The target was a bacterial glutaredoxin: MSQAKIIIYTKNNCPYCVKAKHLLTMKNVAFEEIDTTGNDELRLKLVEMSGGRKTVPQIFINDVCYGGFDDIYKLDQEGKLDVLWDM

The starting binder was an antibody Fv: VH: EVQLVESGGGVVQPGRSLRLSCAASGFTFSNYYMHWVRQAPGKGLEWVAVIGAGYGIKYYADSVKGRFTISRDNSKSTLYLQMNNLRAEDTAVYYCARETSSENDPESDSSSSGLYWGQGTLVTVSS VL: QSVLTQPPSVSAAPGQKVTISCSGSSSNIGVFGASWYQQLPGTAPKLLIYDNNKRPSGIPDRFSGSKSGTSATLGITGLQTGDEADYYCGTDDLSTLTWVFGGGTKLTVL

Co-folded model of the target and the binder:
């Protein structure tokens, strides 16, 4: 039984961060949250890591960026999200 | 300033179809979740549907599910509501609404969203 | 039944203060708080308060909002006859990913 590495980057005052974490919680998967609030250096690093995405949340699964809430929600609707943590 | 202008309302018979449009201006349309909300004469507000910013996340109220389709054309800054198999209980003023917050706006600093509203378009379903 | 509960009506005299309550749950107001809308007779709803206590440009500071637990409150001070309207609370719901409204409160200024 292996556990995918799931990291979500968030900030305070972010309703889509709340929704993304809720989706992961409903999937019963463990994840690490990294709070970027007030950390401009980390936010700039996150832009580079995500391939140019300037916003939060950003969800990484096994070191691959899958985007924000809209992106992982779309994957879930297409039946493509759960397979990512079976790796 | 956010502006939302609905059109396409009218009088139709039960079982027929209508397509509503909402022309948006004063903001980057593709960044925002958009909603339809309706209000039957003398009644309160009833949420109808939501569409997400870029990927077509779509949710519907149970009362319209399977009959209504929300869609958008980001190149025209236009929101749509396709209403099929209309019933008398669908008679209402239909409002286009935009959320105040956006996942795609890095300057958003809000714990929750509100809604900005258009003026509405009246749909009457009667024989 | 409305997901959010508001009193059906409230009344007060010009110059007085009134509050309008909105009761929700841990999946809606408890997470997101509420926004508030004024609907004058024959008009579209207008955003008064969003993000619990923020006012859009053009809304006077005699309108205020707050949240406590799973409830939200709209406050209106210095009541004017032009404030006579229906008032709705609304919010996002985390469990359904839908938007929900209260049933509305009719404010009468006597």

Binder residues are marked HC (heavy chain) or LC (light chain), and unmarked residues belong to the target. Numbering is sequential along each chain.

The site comprised the loop from K11 to C14, the helix from P15 to H22, the loop from K54 to P57, and G68 with the helix after it. At the start, the HC lay against Y16 and the stretch from G68 to Y73. The LC covered P15, V18, K19 and H22, with a salt bridge from LC D92 to K19.

All structures and binding outcomes here were predictions, with no measurements behind them. Each design was built on, and compared with, the best one so far, called the reference.

## Design 1

HC S101R put a long, positive side chain in CDR-H3, where the serine had only grazed Y16. With this change, the modelled complex seemed more loosely bound, and the starting design remained the reference. The arginine did pack against Y16, but that contact may not have repaid the cost of confining a large, charged group.

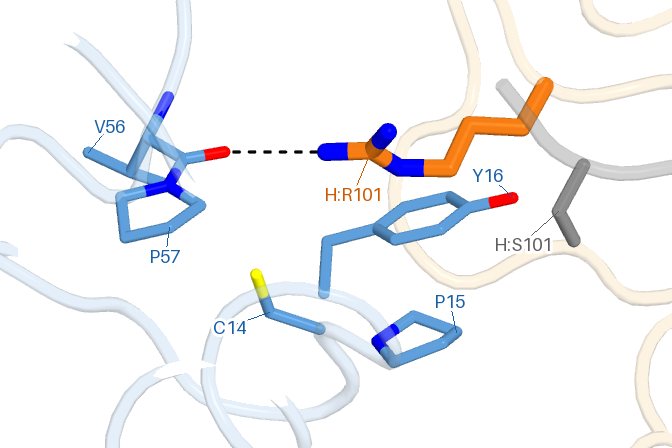
HC S101R beside C14, P15, Y16, V56 and P57, with the old side chain in gray, the new one in orange and target residues in blue. Each close-up shows one of several predicted models, with close polar atoms joined by dashes; the text counts only contacts that most of the models share.

## Design 2

HC Y33L in CDR-H1 came with HC E99L and HC S102G in CDR-H3. The tyrosine had rested against Y16 and D70 and hydrogen-bonded to D70, the glutamate had hydrogen-bonded to Y16, and the serine had brushed Y16. This binder was predicted to be a weaker hit than the reference. It could not be placed reliably on the target, so the removal of two hydrogen-bonding groups was only a possible cause.

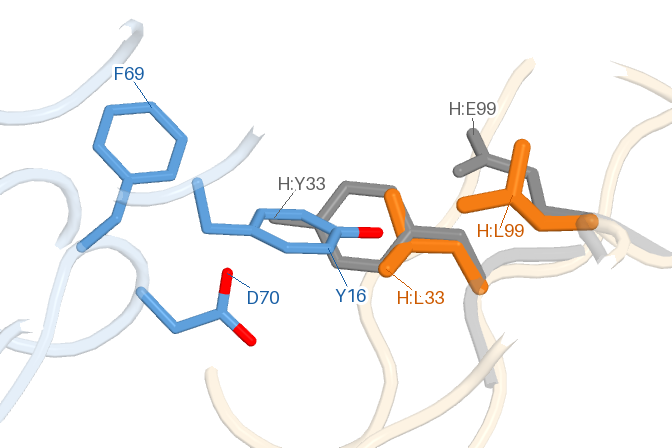
HC Y33L and HC E99L laid onto the reference pose, near Y16, F69 and D70.

## Design 3

HC Y59F in CDR-H2 was paired with HC S111L in CDR-H3. The tyrosine had lightly touched Y73, and the serine N13 and P15. Together the changes improved the predicted affinity, and both entered the reference. HC F59 packed against Y73, while HC L111 skimmed N13, C14, P15 and V18. More nonpolar contact plausibly helped, though neither change was tested alone.

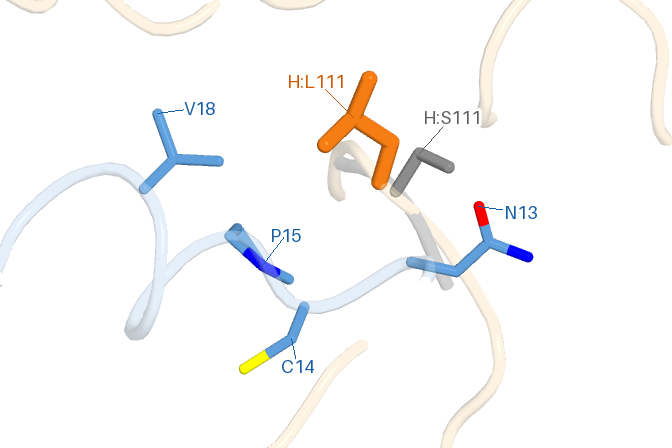
HC S111L beside N13, C14, P15 and V18.

## Design 4

HC G52W added a large ring to CDR-H2, where glycine had scarcely reached D70. The computed affinity exceeded that of the reference, and the change was kept. The tryptophan lay against F69, D70 and Y73, and HC Y55 gained packing with D70 and D71 and a hydrogen bond to D71. Filling the space beside two target aromatics apparently outweighed the lost contacts, which included hydrogen bonds from HC E99 to Y16 and from the HC E103 backbone to T55.

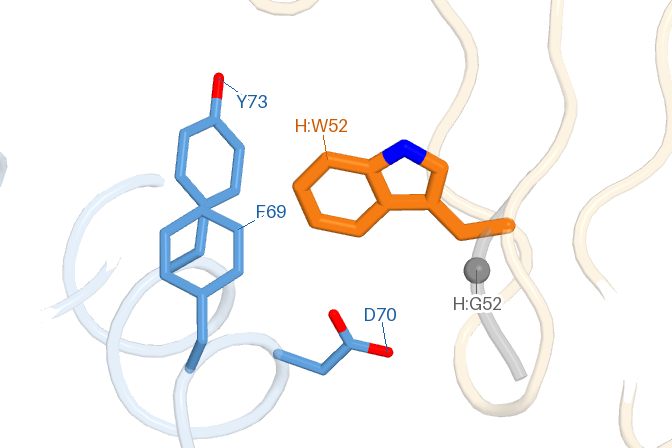
HC G52W beside F69, D70 and Y73.

## Design 5

HC Y33E was combined with LC L94G in CDR-L3. The tyrosine had packed against Y16 and hydrogen-bonded to D70, and the leucine had covered V18, K19 and H22. The predicted outcome was a large loss against the reference. HC E33 hydrogen-bonded to Y16, but LC G94 kept only a faint contact with H22. Stripping nonpolar surface from both chains probably hurt, as might adding an acid near D70.

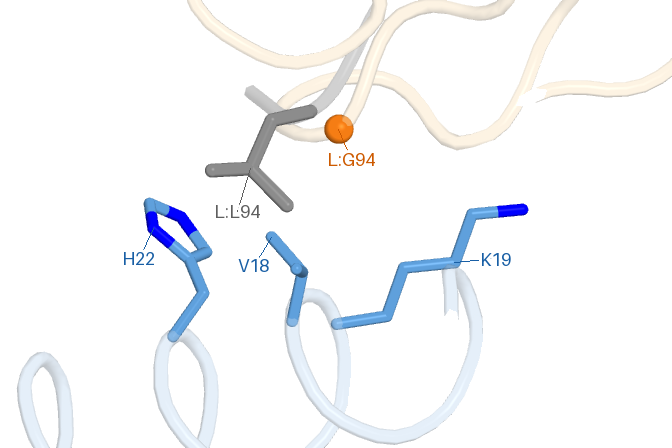
LC L94G beside V18, K19 and H22.

## Design 6

HC D109Q replaced a CDR-H3 aspartate that had hydrogen-bonded to N13, and LC L94R replaced the leucine lying on V18, K19 and H22. With both, the modelled complex seemed far more loosely bound. No dependable pose emerged to explain this, although an arginine might be expected to sit poorly next to the positive K19.

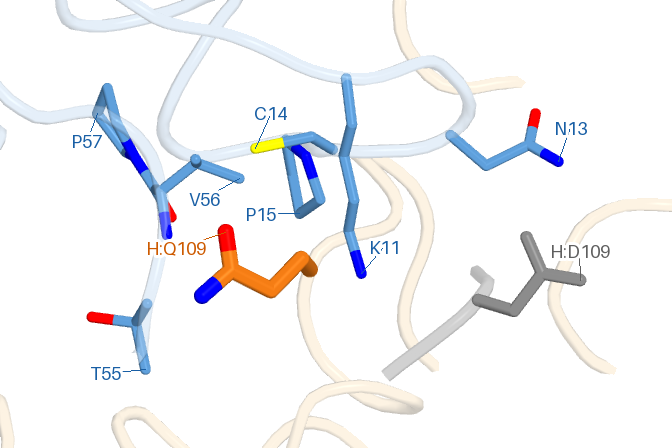
HC D109Q laid onto the reference pose, near K11, N13 to P15 and T55 to P57.

## Design 7

HC I57F in CDR-H2 came with HC N104Y and HC P106E in CDR-H3. The isoleucine had contacted Y73 and K74, and the asparagine had grazed T55. The proline had rested on K54 and T55, with a backbone hydrogen bond to K11.

The result was a stronger predicted hit and became the reference. HC F57 extended its packing to Q77, HC Y104 packed against and hydrogen-bonded to D70, and HC E106 lay against K54. The hydrogen bonds from HC E99 to Y16 and from HC E103 to T55 returned. Fuller coverage of the helix may explain the gain, but the credit could not be divided.

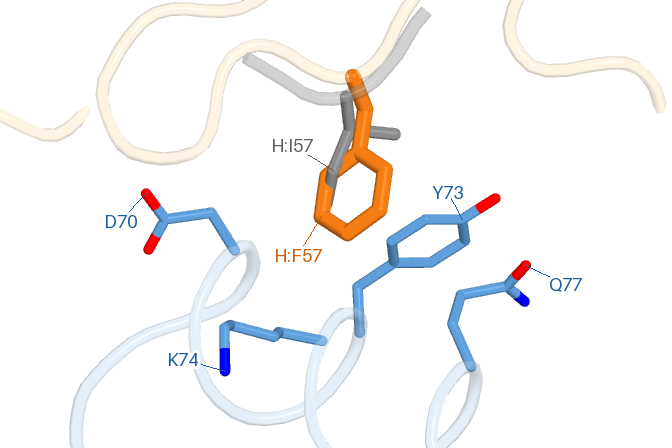
HC I57F beside D70, Y73, K74 and Q77.

## Design 8

This design combined HC S101K, HC E103R and LC L97P. The serine had touched P15 and made a backbone hydrogen bond to Y16, and the CDR-L3 leucine had met K19 and Y73. The CDR-H3 glutamate had nestled among Y16, G68, F69 and D70, hydrogen-bonding to the backbone of the last two.

Predicted affinity was severely compromised. HC R103 contacted only T55, HC K101 touched P15, and LC P97 met F69 and Y73, which HC W52 no longer packed against. Backbone NH groups at the start of a helix suit a carboxylate, and arginine cannot accept their hydrogen bonds, which was probably part of the cost.

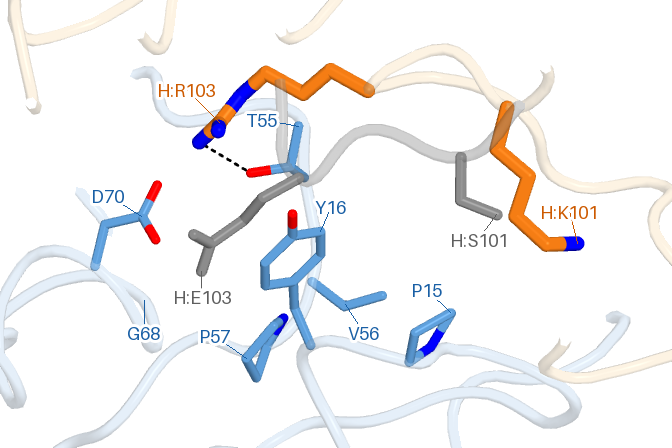
HC E103R and HC S101K near P15, Y16, T55, G68 and D70.

## Design 9

HC Y33W enlarged a ring that had rested on Y16, while LC F32V removed a CDR-L1 ring spanning P15, V18 and K19. The computed affinity trailed that of the reference. HC W33 reached Y16, K19 and F69, but LC V32 had no lasting contact with the target. The lost LC packing may have outweighed anything the tryptophan added.

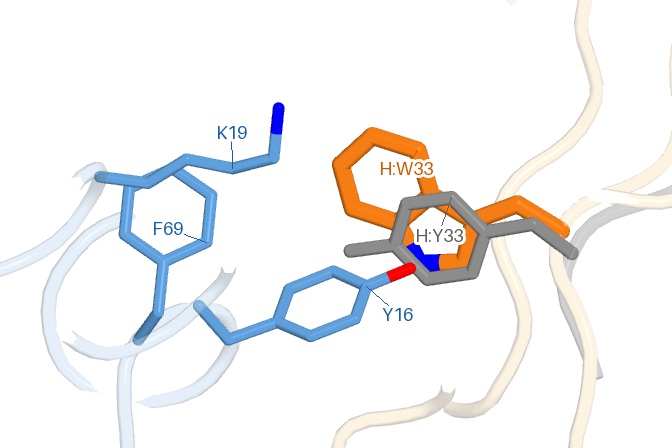
HC Y33W beside Y16, K19 and F69.

## Design 10

The changes were HC S101V, HC Y104F and LC L94Y. The serine had contacted P15 and Y16, the tyrosine had hydrogen-bonded to D70, and the leucine had lain on K19 and H22. Against the reference, the predicted outcome was a loss. HC V101 and HC F104 still packed against P15 and D70 respectively, but the hydrogen bonds to Y16 and D70 were gone. LC Y94 met V18 and H22 and left K19. Any of these differences could have contributed.

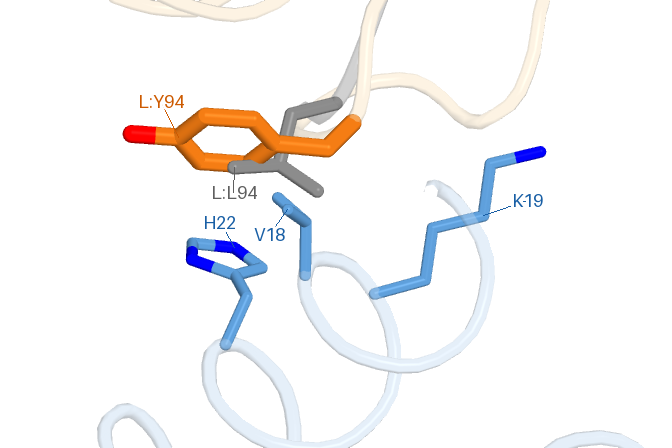
LC L94Y beside V18, K19 and H22.

## Design 11

HC E103W replaced the glutamate bonded to the backbone of F69 and D70, and LC L97Y replaced the leucine on K19 and Y73. The modelled complex seemed much more loosely bound. The pose shifted, leaving HC W103 against T55 alone and taking HC W52 off F69 and Y73. LC Y97 added contact with F69 and a hydrogen bond to H22, apparently too little to make up for the missing carboxylate.

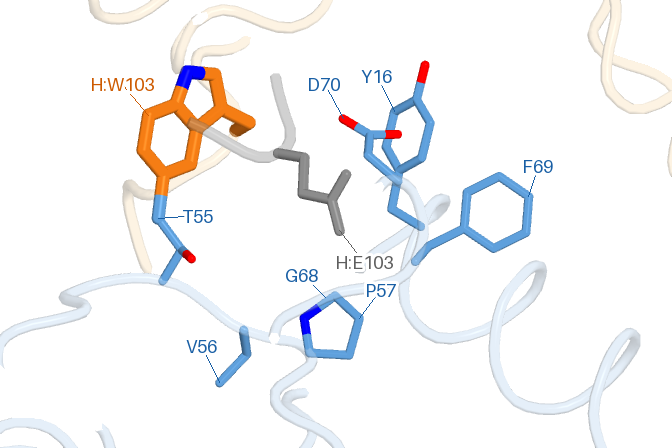
HC E103W near Y16, T55 to P57 and G68 to D70.

## Design 12

HC G54K placed a lysine in CDR-H2, where glycine had just brushed D70. The binder was predicted to be a comparable hit, and the reference stayed as it was. The lysine formed a salt bridge with D71, while HC S101 lost its packing with P15. Exposed salt bridges often yield little because both partners give up water and mobility, which may have applied here.

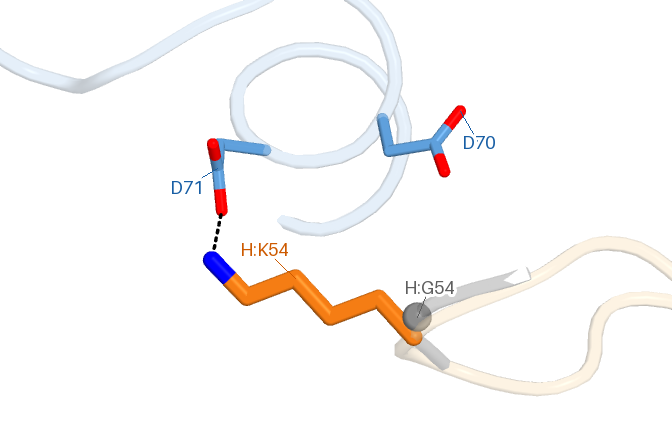
HC G54K beside D70 and D71.

## Design 13

HC Y55G and HC F57N were joined by LC L94F. Between them, the two CDR-H2 rings had covered D70, D71, Y73, K74 and Q77, and the leucine had touched K19 and H22. The changes sharply reduced the predicted affinity. HC G55 made no stable contact, HC N57 retained only Y73, and LC F94 met V18 and H22. Uncovering so much of the helix was a likely cause, though the LC change may have shared in it.

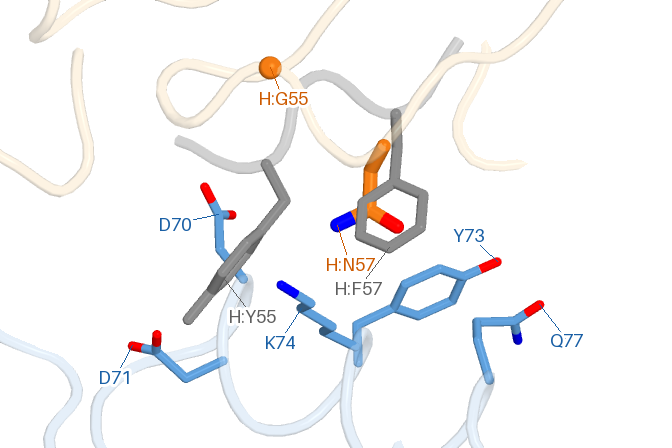
HC F57N and HC Y55G beside D70, D71, Y73, K74 and Q77.

## Design 14

HC S108D and HC G114S both lay in CDR-H3. The serine had made a backbone hydrogen bond to K11, and the glycine had had no regular contact with the target. The computed affinity surpassed that of the reference, and both changes were carried forward.

Neither position gained a contact, so the effect may have been indirect, through loop shape or added negative charge near K11. Nearby, HC D109 began packing against N13, and HC S110 moved its backbone hydrogen bond from N13 to C14. HC E99 lost its bond to Y16.

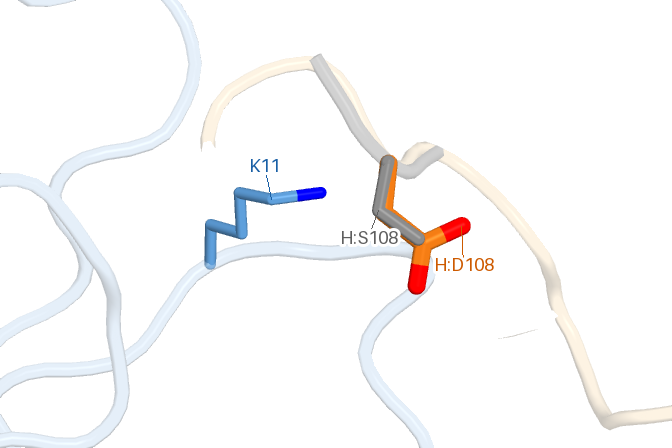
HC S108D beside K11.

## Design 15

LC F32Q exchanged the ring on P15, V18 and K19 for a polar amide. The predicted binding outcome was a loss. The glutamine only skimmed those three residues, and HC D109 lost a salt bridge with K11. In line with design 9, this suggested that the patch preferred a broad nonpolar face.

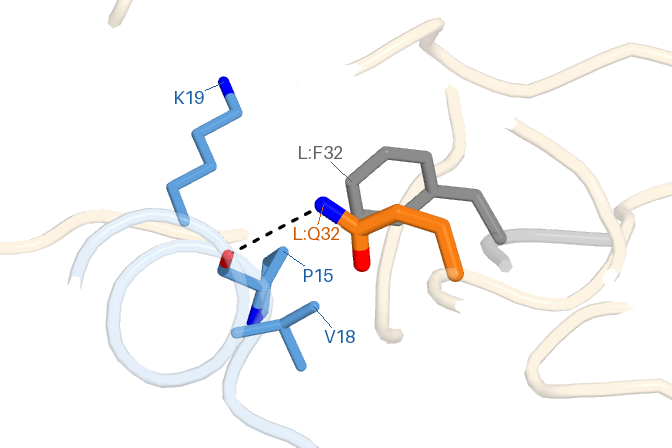
LC F32Q beside P15, V18 and K19.

## Design 16

HC E103M substituted a neutral side chain of similar length. The glutamate had packed among Y16, P57, G68 and F69 and bonded to the backbone of F69 and D70, close to the like charge of D70. With methionine, the modelled complex seemed far more loosely bound.

HC M103 touched Y16 and D70 but made no hydrogen bonds, and CDR-H3 also lost contacts with K11, N13 and C14. This single change supported the inference from designs 8 and 11: the carboxylate's bonds were worth more than any repulsion from D70.

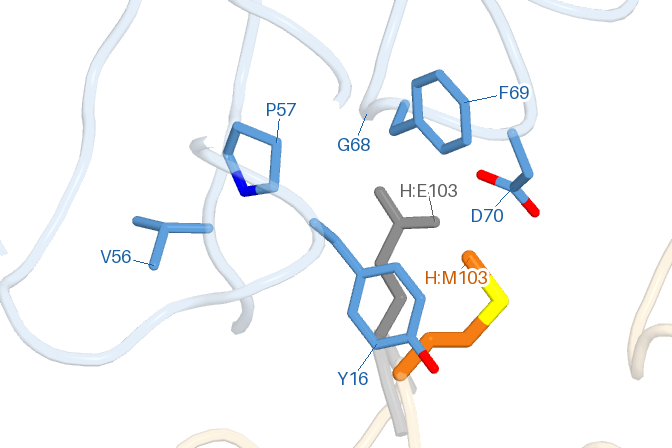
HC E103M near Y16, V56, P57 and G68 to D70.

## Design 17

HC F57D, HC S101V and HC D109S were made together. The phenylalanine had covered Y73, K74 and Q77, the serine backbone had bonded to Y16, and the aspartate had held K11 and N13. This was a weaker predicted hit than the reference. HC D57 kept only Y73, and HC S109 hardly reached N13. HC V101 kept the backbone bond and added packing with P15 and Y16, which seemingly did not offset those losses.

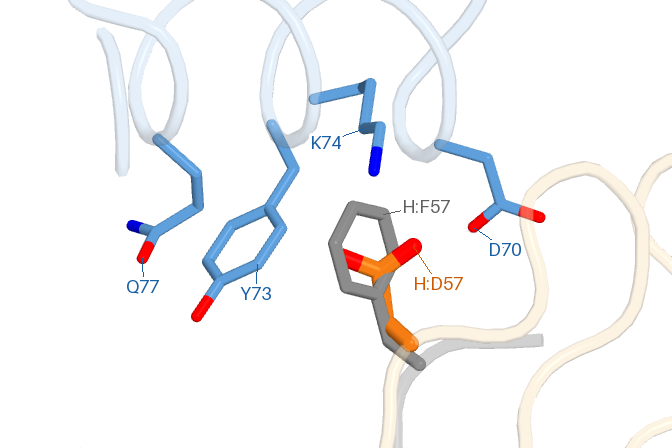
HC F57D beside D70, Y73, K74 and Q77.

## What the predictions favored

Design 14 was the best overall, with a confidently modelled interface and far better predicted binding than the start. It carried HC G52W, HC I57F, HC Y59F, HC N104Y, HC P106E, HC S108D, HC S111L and HC G114S, with the LC unchanged.

Its sequence was: VH: EVQLVESGGGVVQPGRSLRLSCAASGFTFSNYYMHWVRQAPGKGLEWVAVIWAGYGFKFYADSVKGRFTISRDNSKSTLYLQMNNLRAEDTAVYYCARETSSEYDEEDDSLSSSLYWGQGTLVTVSS VL: QSVLTQPPSVSAAPGQKVTISCSGSSSNIGVFGASWYQQLPGTAPKLLIYDNNKRPSGIPDRFSGSKSGTSATLGITGLQTGDEADYYCGTDDLSTLTWVFGGGTKLTVL

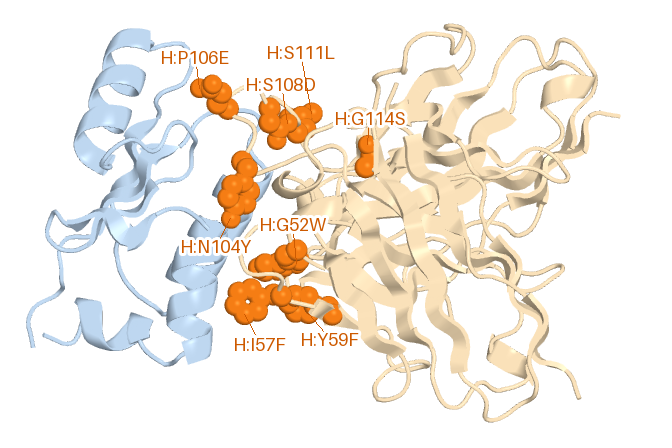
The whole final complex, with the target in pale blue, the binder in pale orange and side chains that differ from the start as orange spheres.

The predictions most clearly favored a glutamate at HC 103, accepting hydrogen bonds from the backbone of F69 and D70. They also favored aromatic cover along the helix from F69 to Q77, supplied by HC W52, HC Y55, HC F57 and HC Y104, of which only the tryptophan was tested alone. Acidic HC D108 and HC D109 appeared to suit the K11 loop, on evidence from combined changes.

On the other helix, the predictions favored a nonpolar ring at LC 32 against P15, V18 and K19, alongside the untested salt bridge from LC D92. Keeping HC Y33, LC L94 and LC L97 looked safer than replacing them, although each was only altered together with other residues. The changes to avoid, by these predictions, were removing the HC 103 carboxylate, trading interface rings for small or polar side chains, and putting a long, positive residue at HC 101.